# A minibinder along the edge of an acetyltransferase

The starting design is an 89-residue minibinder that lays its second strand alongside a strand of its target, a ribosomal-protein-alanine N-acetyltransferase from unclassified Hyphomicrobiales. The binder's first strand faces a target helix, while its first helix meets the target's arginine-rich N-terminal segment.

Target sequence: MRPWRRRAILLRDLRAEDAPALARLHGLAFHRGWGEDEFEQLLAASSSLGEAASFSRGGGLQGFVLSRIAGVEAEILSIVVDPPARRQGVARSLLSRHLDRLRERGVREVFLEVDEGNQPALAFYETFGLKTVGRRRGYYPRSSGGRGGALVLRCDLDG

Starting binder: GIAELIIRFRNRKNGEYVAFDFDLEVDDEGDVDDDELDDIARFIIKELSKNISKEEIIDNVRQQLRHVSSKSLRGKLMYVVLKELLEKV

All structures and binding outcomes here are computed, not measured. Each design is built from and compared with the best so far, called the reference.

## The first strand and the target helix

Q: Does Arg8Phe favour or disfavour binding?

A: It is predicted to favour binding, and becomes the reference. On the binder's first strand, Arg8 hydrogen-bonds to target Ser96, rests against Arg97 and forms a salt bridge with Asp100. Phe8 gives up the polar links and nestles among target Leu11, Ser93, Ser96 and Arg97, while binder Ala19 loses touch with Leu11. Covering this partly nonpolar patch with a ring is apparently worth more than the charge pair.

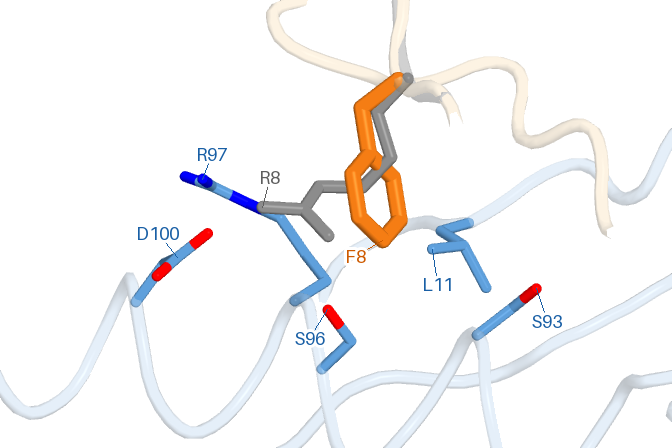
Arg8Phe near target Leu11, Ser93, Ser96, Arg97 and Asp100, with the old side chain gray, the new one orange and target residues blue. These views use one predicted model apiece and draw its polar contacts as dashes; some don't hold up in repeat predictions, and the text doesn't count them.

## The first helix and the pairing strand

Q: Does Asp39Glu/Glu47Leu improve or worsen binding?

A: It greatly worsens predicted binding. In the reference, binder helix residues Asp39 and Glu47 respectively pair with target Arg2 and touch target Ala8. The variant cannot be placed reliably, so its contacts offer no explanation.

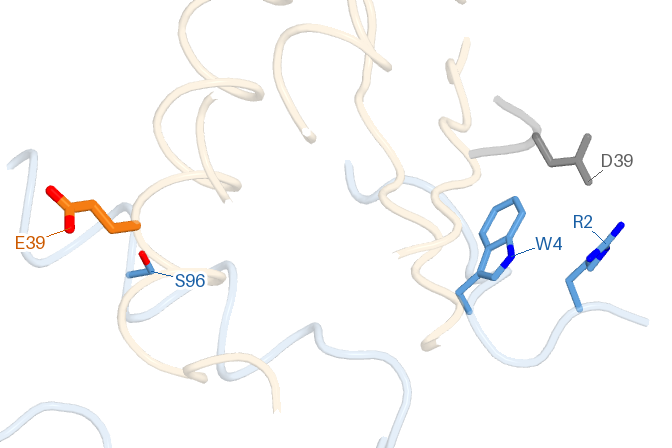
Asp39Glu, overlaid on the reference pose, with target Arg2, Trp4 and Ser96.

Q: What happens to binding with Tyr17Ile/Ala19Met?

A: It is expected to fall sharply. Binder Tyr17 and Ala19 make backbone hydrogen bonds to target Leu11 and Ile9, joining the two strands, and Tyr17 also hydrogen-bonds to target Arg97. No dependable arrangement emerges for the variant. Losing the tyrosine or crowding the small alanine's site could each be responsible.

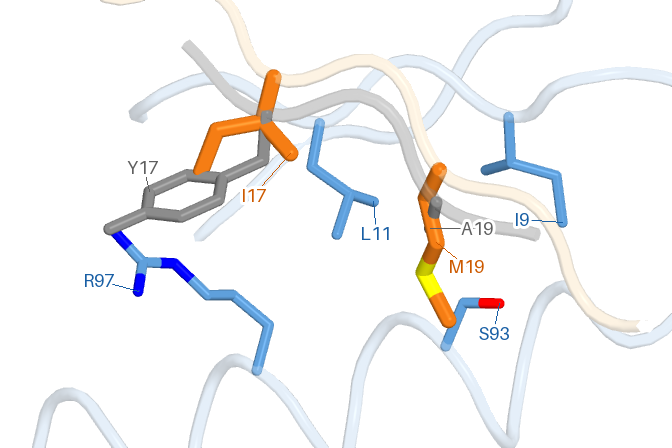
Tyr17Ile/Ala19Met beside target Ile9, Leu11, Ser93 and Arg97.

Q: What does Glu16Tyr do to binding?

A: It severely impairs modelled binding. Binder Glu16, on the pairing strand, lies against target Arg12 and forms a salt bridge with Arg57. With tyrosine, the binder's placement becomes uncertain. An acid probably suits these basic surroundings better than a bulky neutral ring.

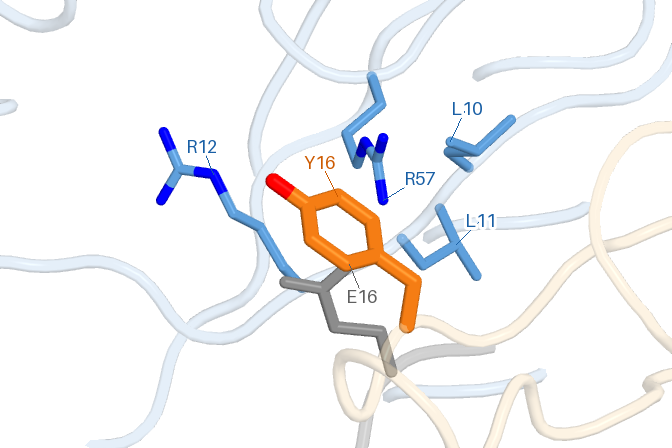
Glu16Tyr among target Leu10, Leu11, Arg12 and Arg57.

Q: Does binding drop with Asp21Ser/Asn51Tyr?

A: No, predicted binding climbs, and both substitutions join the reference. On the pairing strand, Ser21 keeps the aspartate's contact with target Gly89 but sheds its links to Arg6 and Arg92, salt bridges included. On the binder helix, Tyr51 settles against target Leu10 and Arg57, which asparagine only grazes. Elsewhere, binder Phe43 gains target Arg7, while binder Leu24 and Glu36 loosen from target Trp4. The ring's added packing may explain the gain, but neither substitution is tested alone.

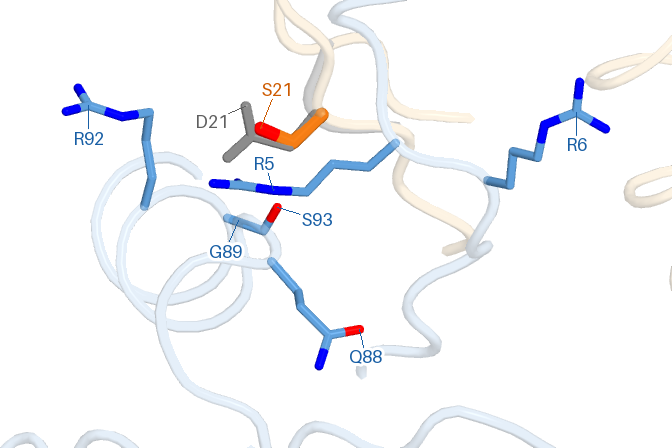
Asp21Ser near target Arg6, Gly89 and Arg92.

Q: Is Glu16Ile/Glu36Arg favourable or unfavourable for binding?

A: It is computed to be unfavourable. Binder position 16 trades contact with target Arg12 and a salt bridge, now to Arg15, for contact with Leu10, which binder Val18 loses. On the binder helix, Arg36 only brushes target Trp4, much as glutamate does, so the clearer changes lie along the strand.

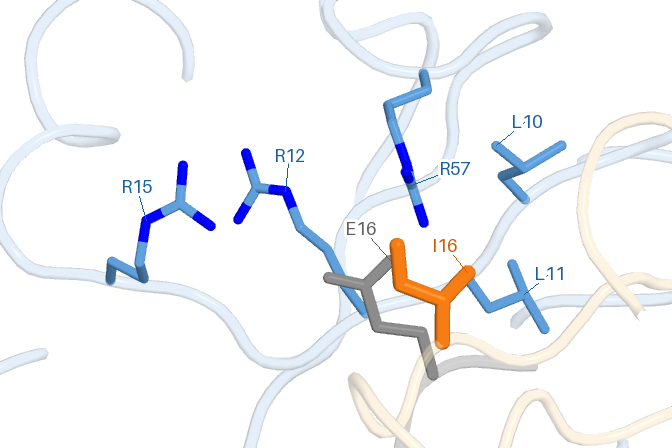
Glu16Ile with target Leu10, Arg12, Arg15 and Arg57.

Q: Does Ala19Phe/Phe43Gln improve or worsen binding?

A: It worsens predicted binding by a wide margin. In the reference, binder Ala19 pairs with target Ile9, and Phe43 on the binder helix leans on target Trp4, Arg6 and Arg7. The variant has no trustworthy placement. Crowding at the strand and loss of the helix's aromatic surface are both plausible causes.

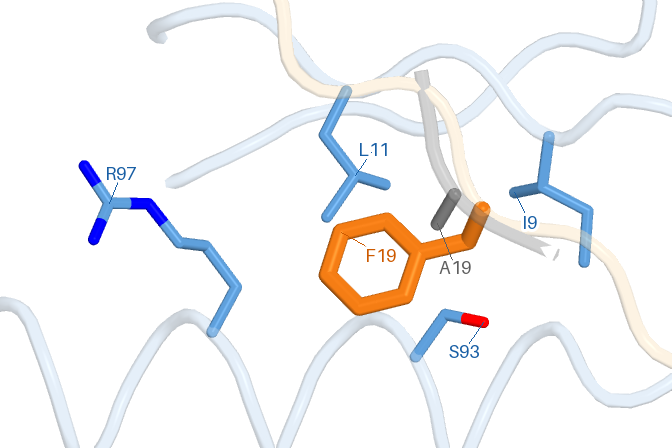
Ala19Phe beside target Ile9, Leu11, Ser93 and Arg97.

Q: What happens to binding with Asp39Glu alone?

A: It is expected to stay put, and the reference is unchanged. Binder Asp39 hardly reaches target Arg2 or Trp4; the longer glutamate rests on Trp4 without evident benefit. This casts suspicion on Glu47Leu in the earlier pair, although the reference has since changed.

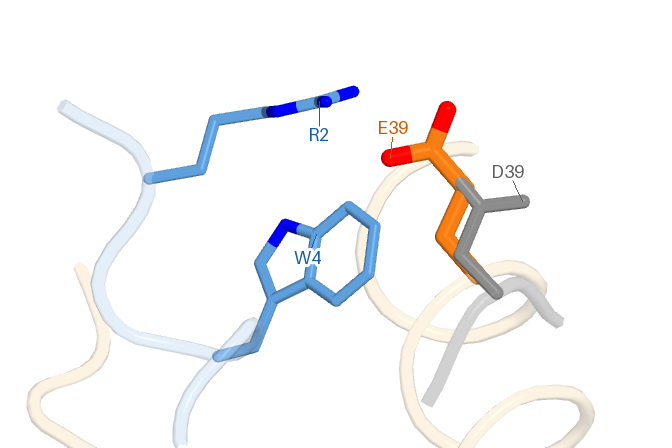
Asp39Glu next to target Arg2 and Trp4.

Q: What does Glu16Ile do by itself?

A: It impairs predicted binding. Isoleucine touches target Leu10 and Arg57 but forfeits the Arg12 contact and the Arg15 salt bridge. As with tyrosine, a neutral side chain seems a poor exchange for an acid among arginines.

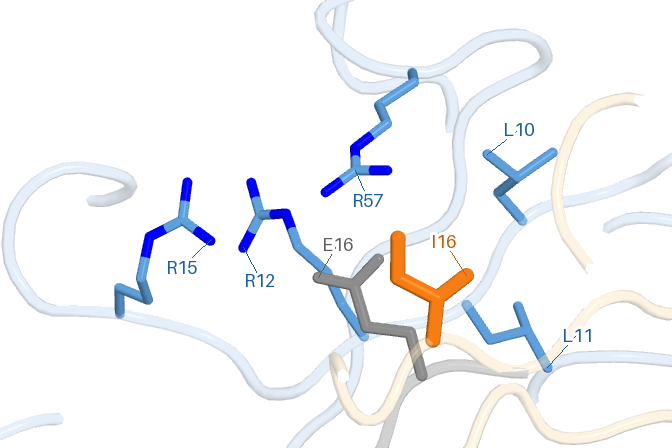
Glu16Ile among target Leu10, Arg12, Arg15 and Arg57.

## Around the target's Trp4

Q: Does binding drop with Glu36Leu/Ile40Val?

A: No, it rises in the prediction, making this design the reference. On the binder helix, Leu36 sits against target Trp4, which glutamate only skims, and Val40 retains isoleucine's contact with that ring. Binder Leu24 also regains Trp4, though binder Phe43 loses target Arg7. A more hydrophobic cradle probably suits the tryptophan, but the credit belongs to the pair.

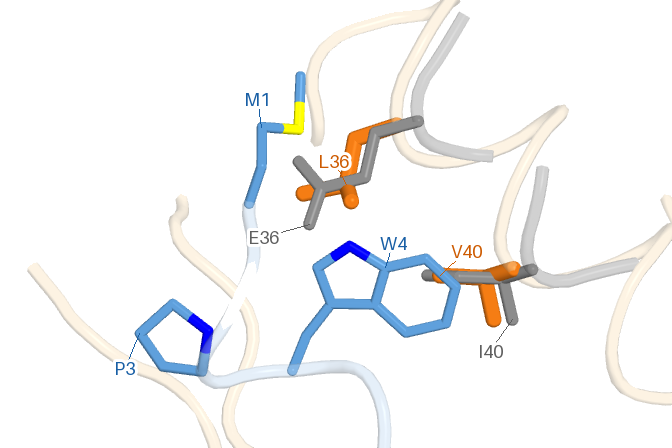
Glu36Leu/Ile40Val with target Met1, Pro3 and Trp4.

## Both strands and the neighbouring helix

Q: Does Glu16Ile/Tyr17Arg favour or disfavour binding?

A: It is predicted to disfavour it. Binder position 16 shifts from target Arg12 to Arg57, and binder Val18 loses target Leu10. Binder Arg17 keeps the backbone bond to target Leu11, but replaces tyrosine's hydrogen bond to target Arg97 with a close approach of positive charges.

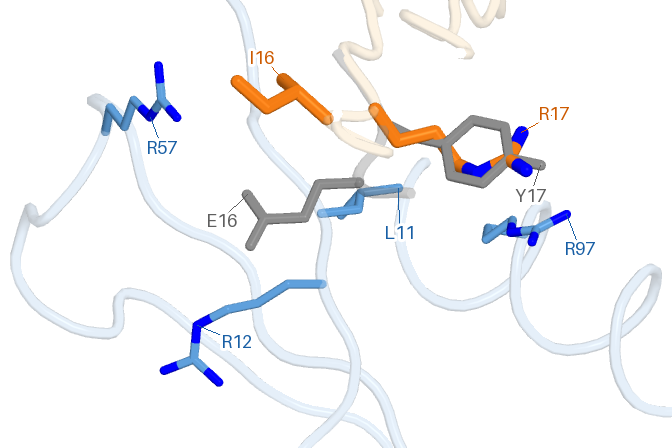
Glu16Ile/Tyr17Arg near target Leu11, Arg12, Arg57 and Arg97.

Q: Does Glu16Ile/Asp39Glu improve or worsen binding?

A: It worsens computed binding. Binder Glu39 keeps the contact aspartate now makes with target Trp4 and adds a salt bridge to Arg2. Binder Ile16, however, scarcely meets target Arg12, where glutamate rests. The earlier single substitutions suggest that Ile16 is the liability.

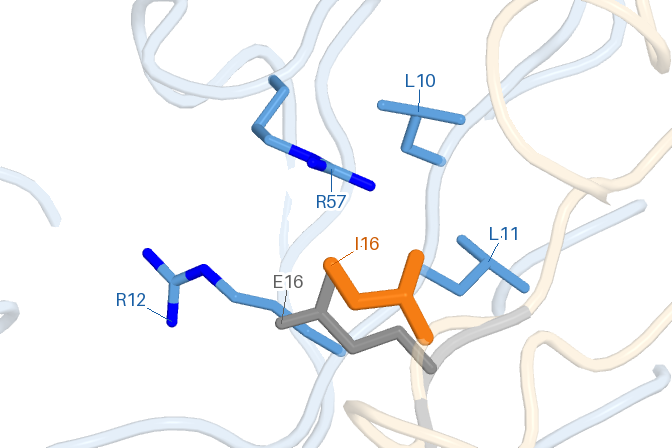
Glu16Ile beside target Leu10, Leu11, Arg12 and Arg57.

Q: What happens to binding with Tyr17Arg alone?

A: It is expected to go down. Backbone pairing with target Leu11 and contact with Arg97 survive, but the hydrogen bond to Arg97 disappears, and binder Glu16 slips off target Arg12. Repulsion between binder Arg17 and target Arg97 is a likely cause.

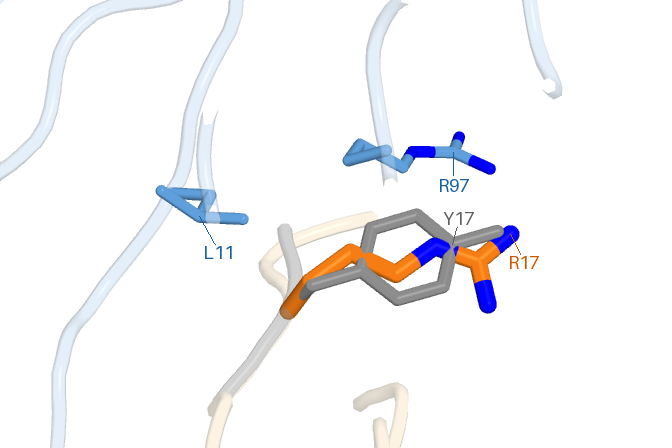
Tyr17Arg with target Leu11 and Arg97.

Q: What does Ile6Val/Glu16Ile do to binding?

A: It strongly impairs modelled binding. On the binder's first strand, Ile6 spans target Arg92 and Ser96, whereas the shorter valine reaches only Arg92. Binder Ile16 again loses target Arg12. The drop exceeds that of Glu16Ile alone on an earlier reference, suggesting that trimming position 6 adds a cost.

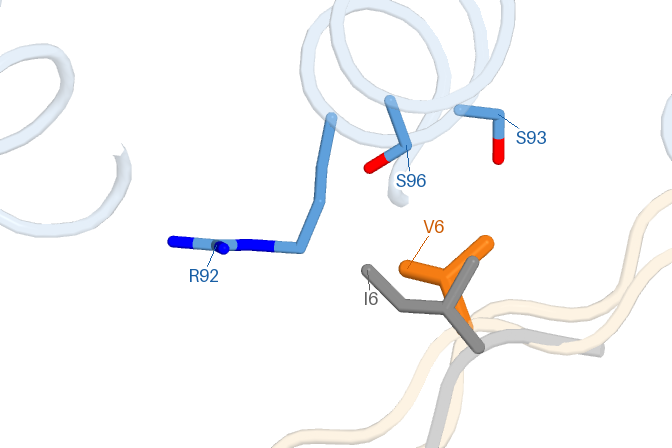
Ile6Val facing target Arg92, Ser93 and Ser96.

Q: Does binding drop with Val40Leu/Tyr51Pro?

A: Yes, predicted binding drops steeply. In the reference, binder Val40 touches target Trp4 and binder Tyr51 covers target Leu10; the variant's position is unresolved. Proline removes the ring and may distort the helix, though a contribution from Leu40 cannot be excluded.

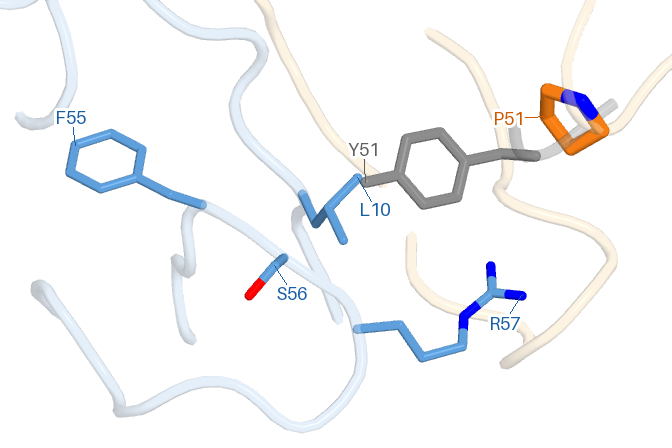
Tyr51Pro, overlaid on the reference pose, with target Leu10, Phe55, Ser56 and Arg57.

## The whole interface

The best design carries Arg8Phe/Asp21Ser/Glu36Leu/Ile40Val/Asn51Tyr. It is predicted to bind far better than the start, with a confidently modelled interface.

Final binder: GIAELIIFFRNRKNGEYVAFSFDLEVDDEGDVDDDLLDDVARFIIKELSKYISKEEIIDNVRQQLRHVSSKSLRGKLMYVVLKELLEKV

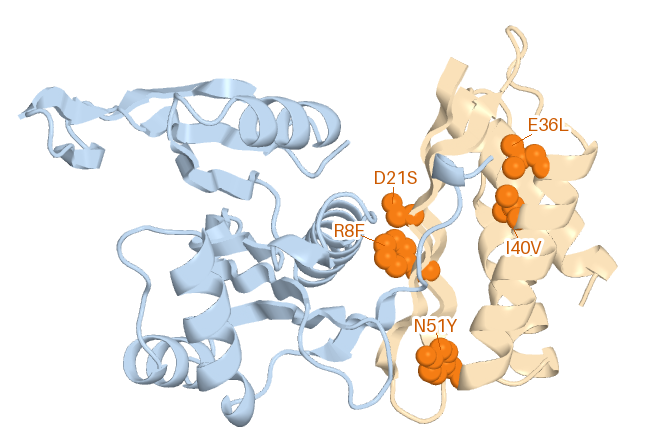
The final complex, with the target pale blue, the binder pale orange and side chains that differ from the start as orange spheres.

The predictions favour a paired strand flanked by hydrophobic packing. Binder Tyr17 and Ala19 supply the backbone bonds to target Leu11 and Ile9. Facing the target helix, the binder does best with an aromatic ring at 8 and probably a full-length isoleucine at 6. Nonpolar binder residues at 22, 24, 36, 40 and 43 surround target Trp4. A small serine at 21 and a tyrosine at 51, over target Leu10, are favoured together, while either acid serves at 39.

Near the target's arginines, the predictions prefer keeping binder Glu16 and Tyr17: avoid isoleucine or tyrosine at 16, and arginine at 17. Bulky residues at 19, glutamine at 43, leucine at 47 and proline at 51 also look risky, though each appears only alongside another substitution.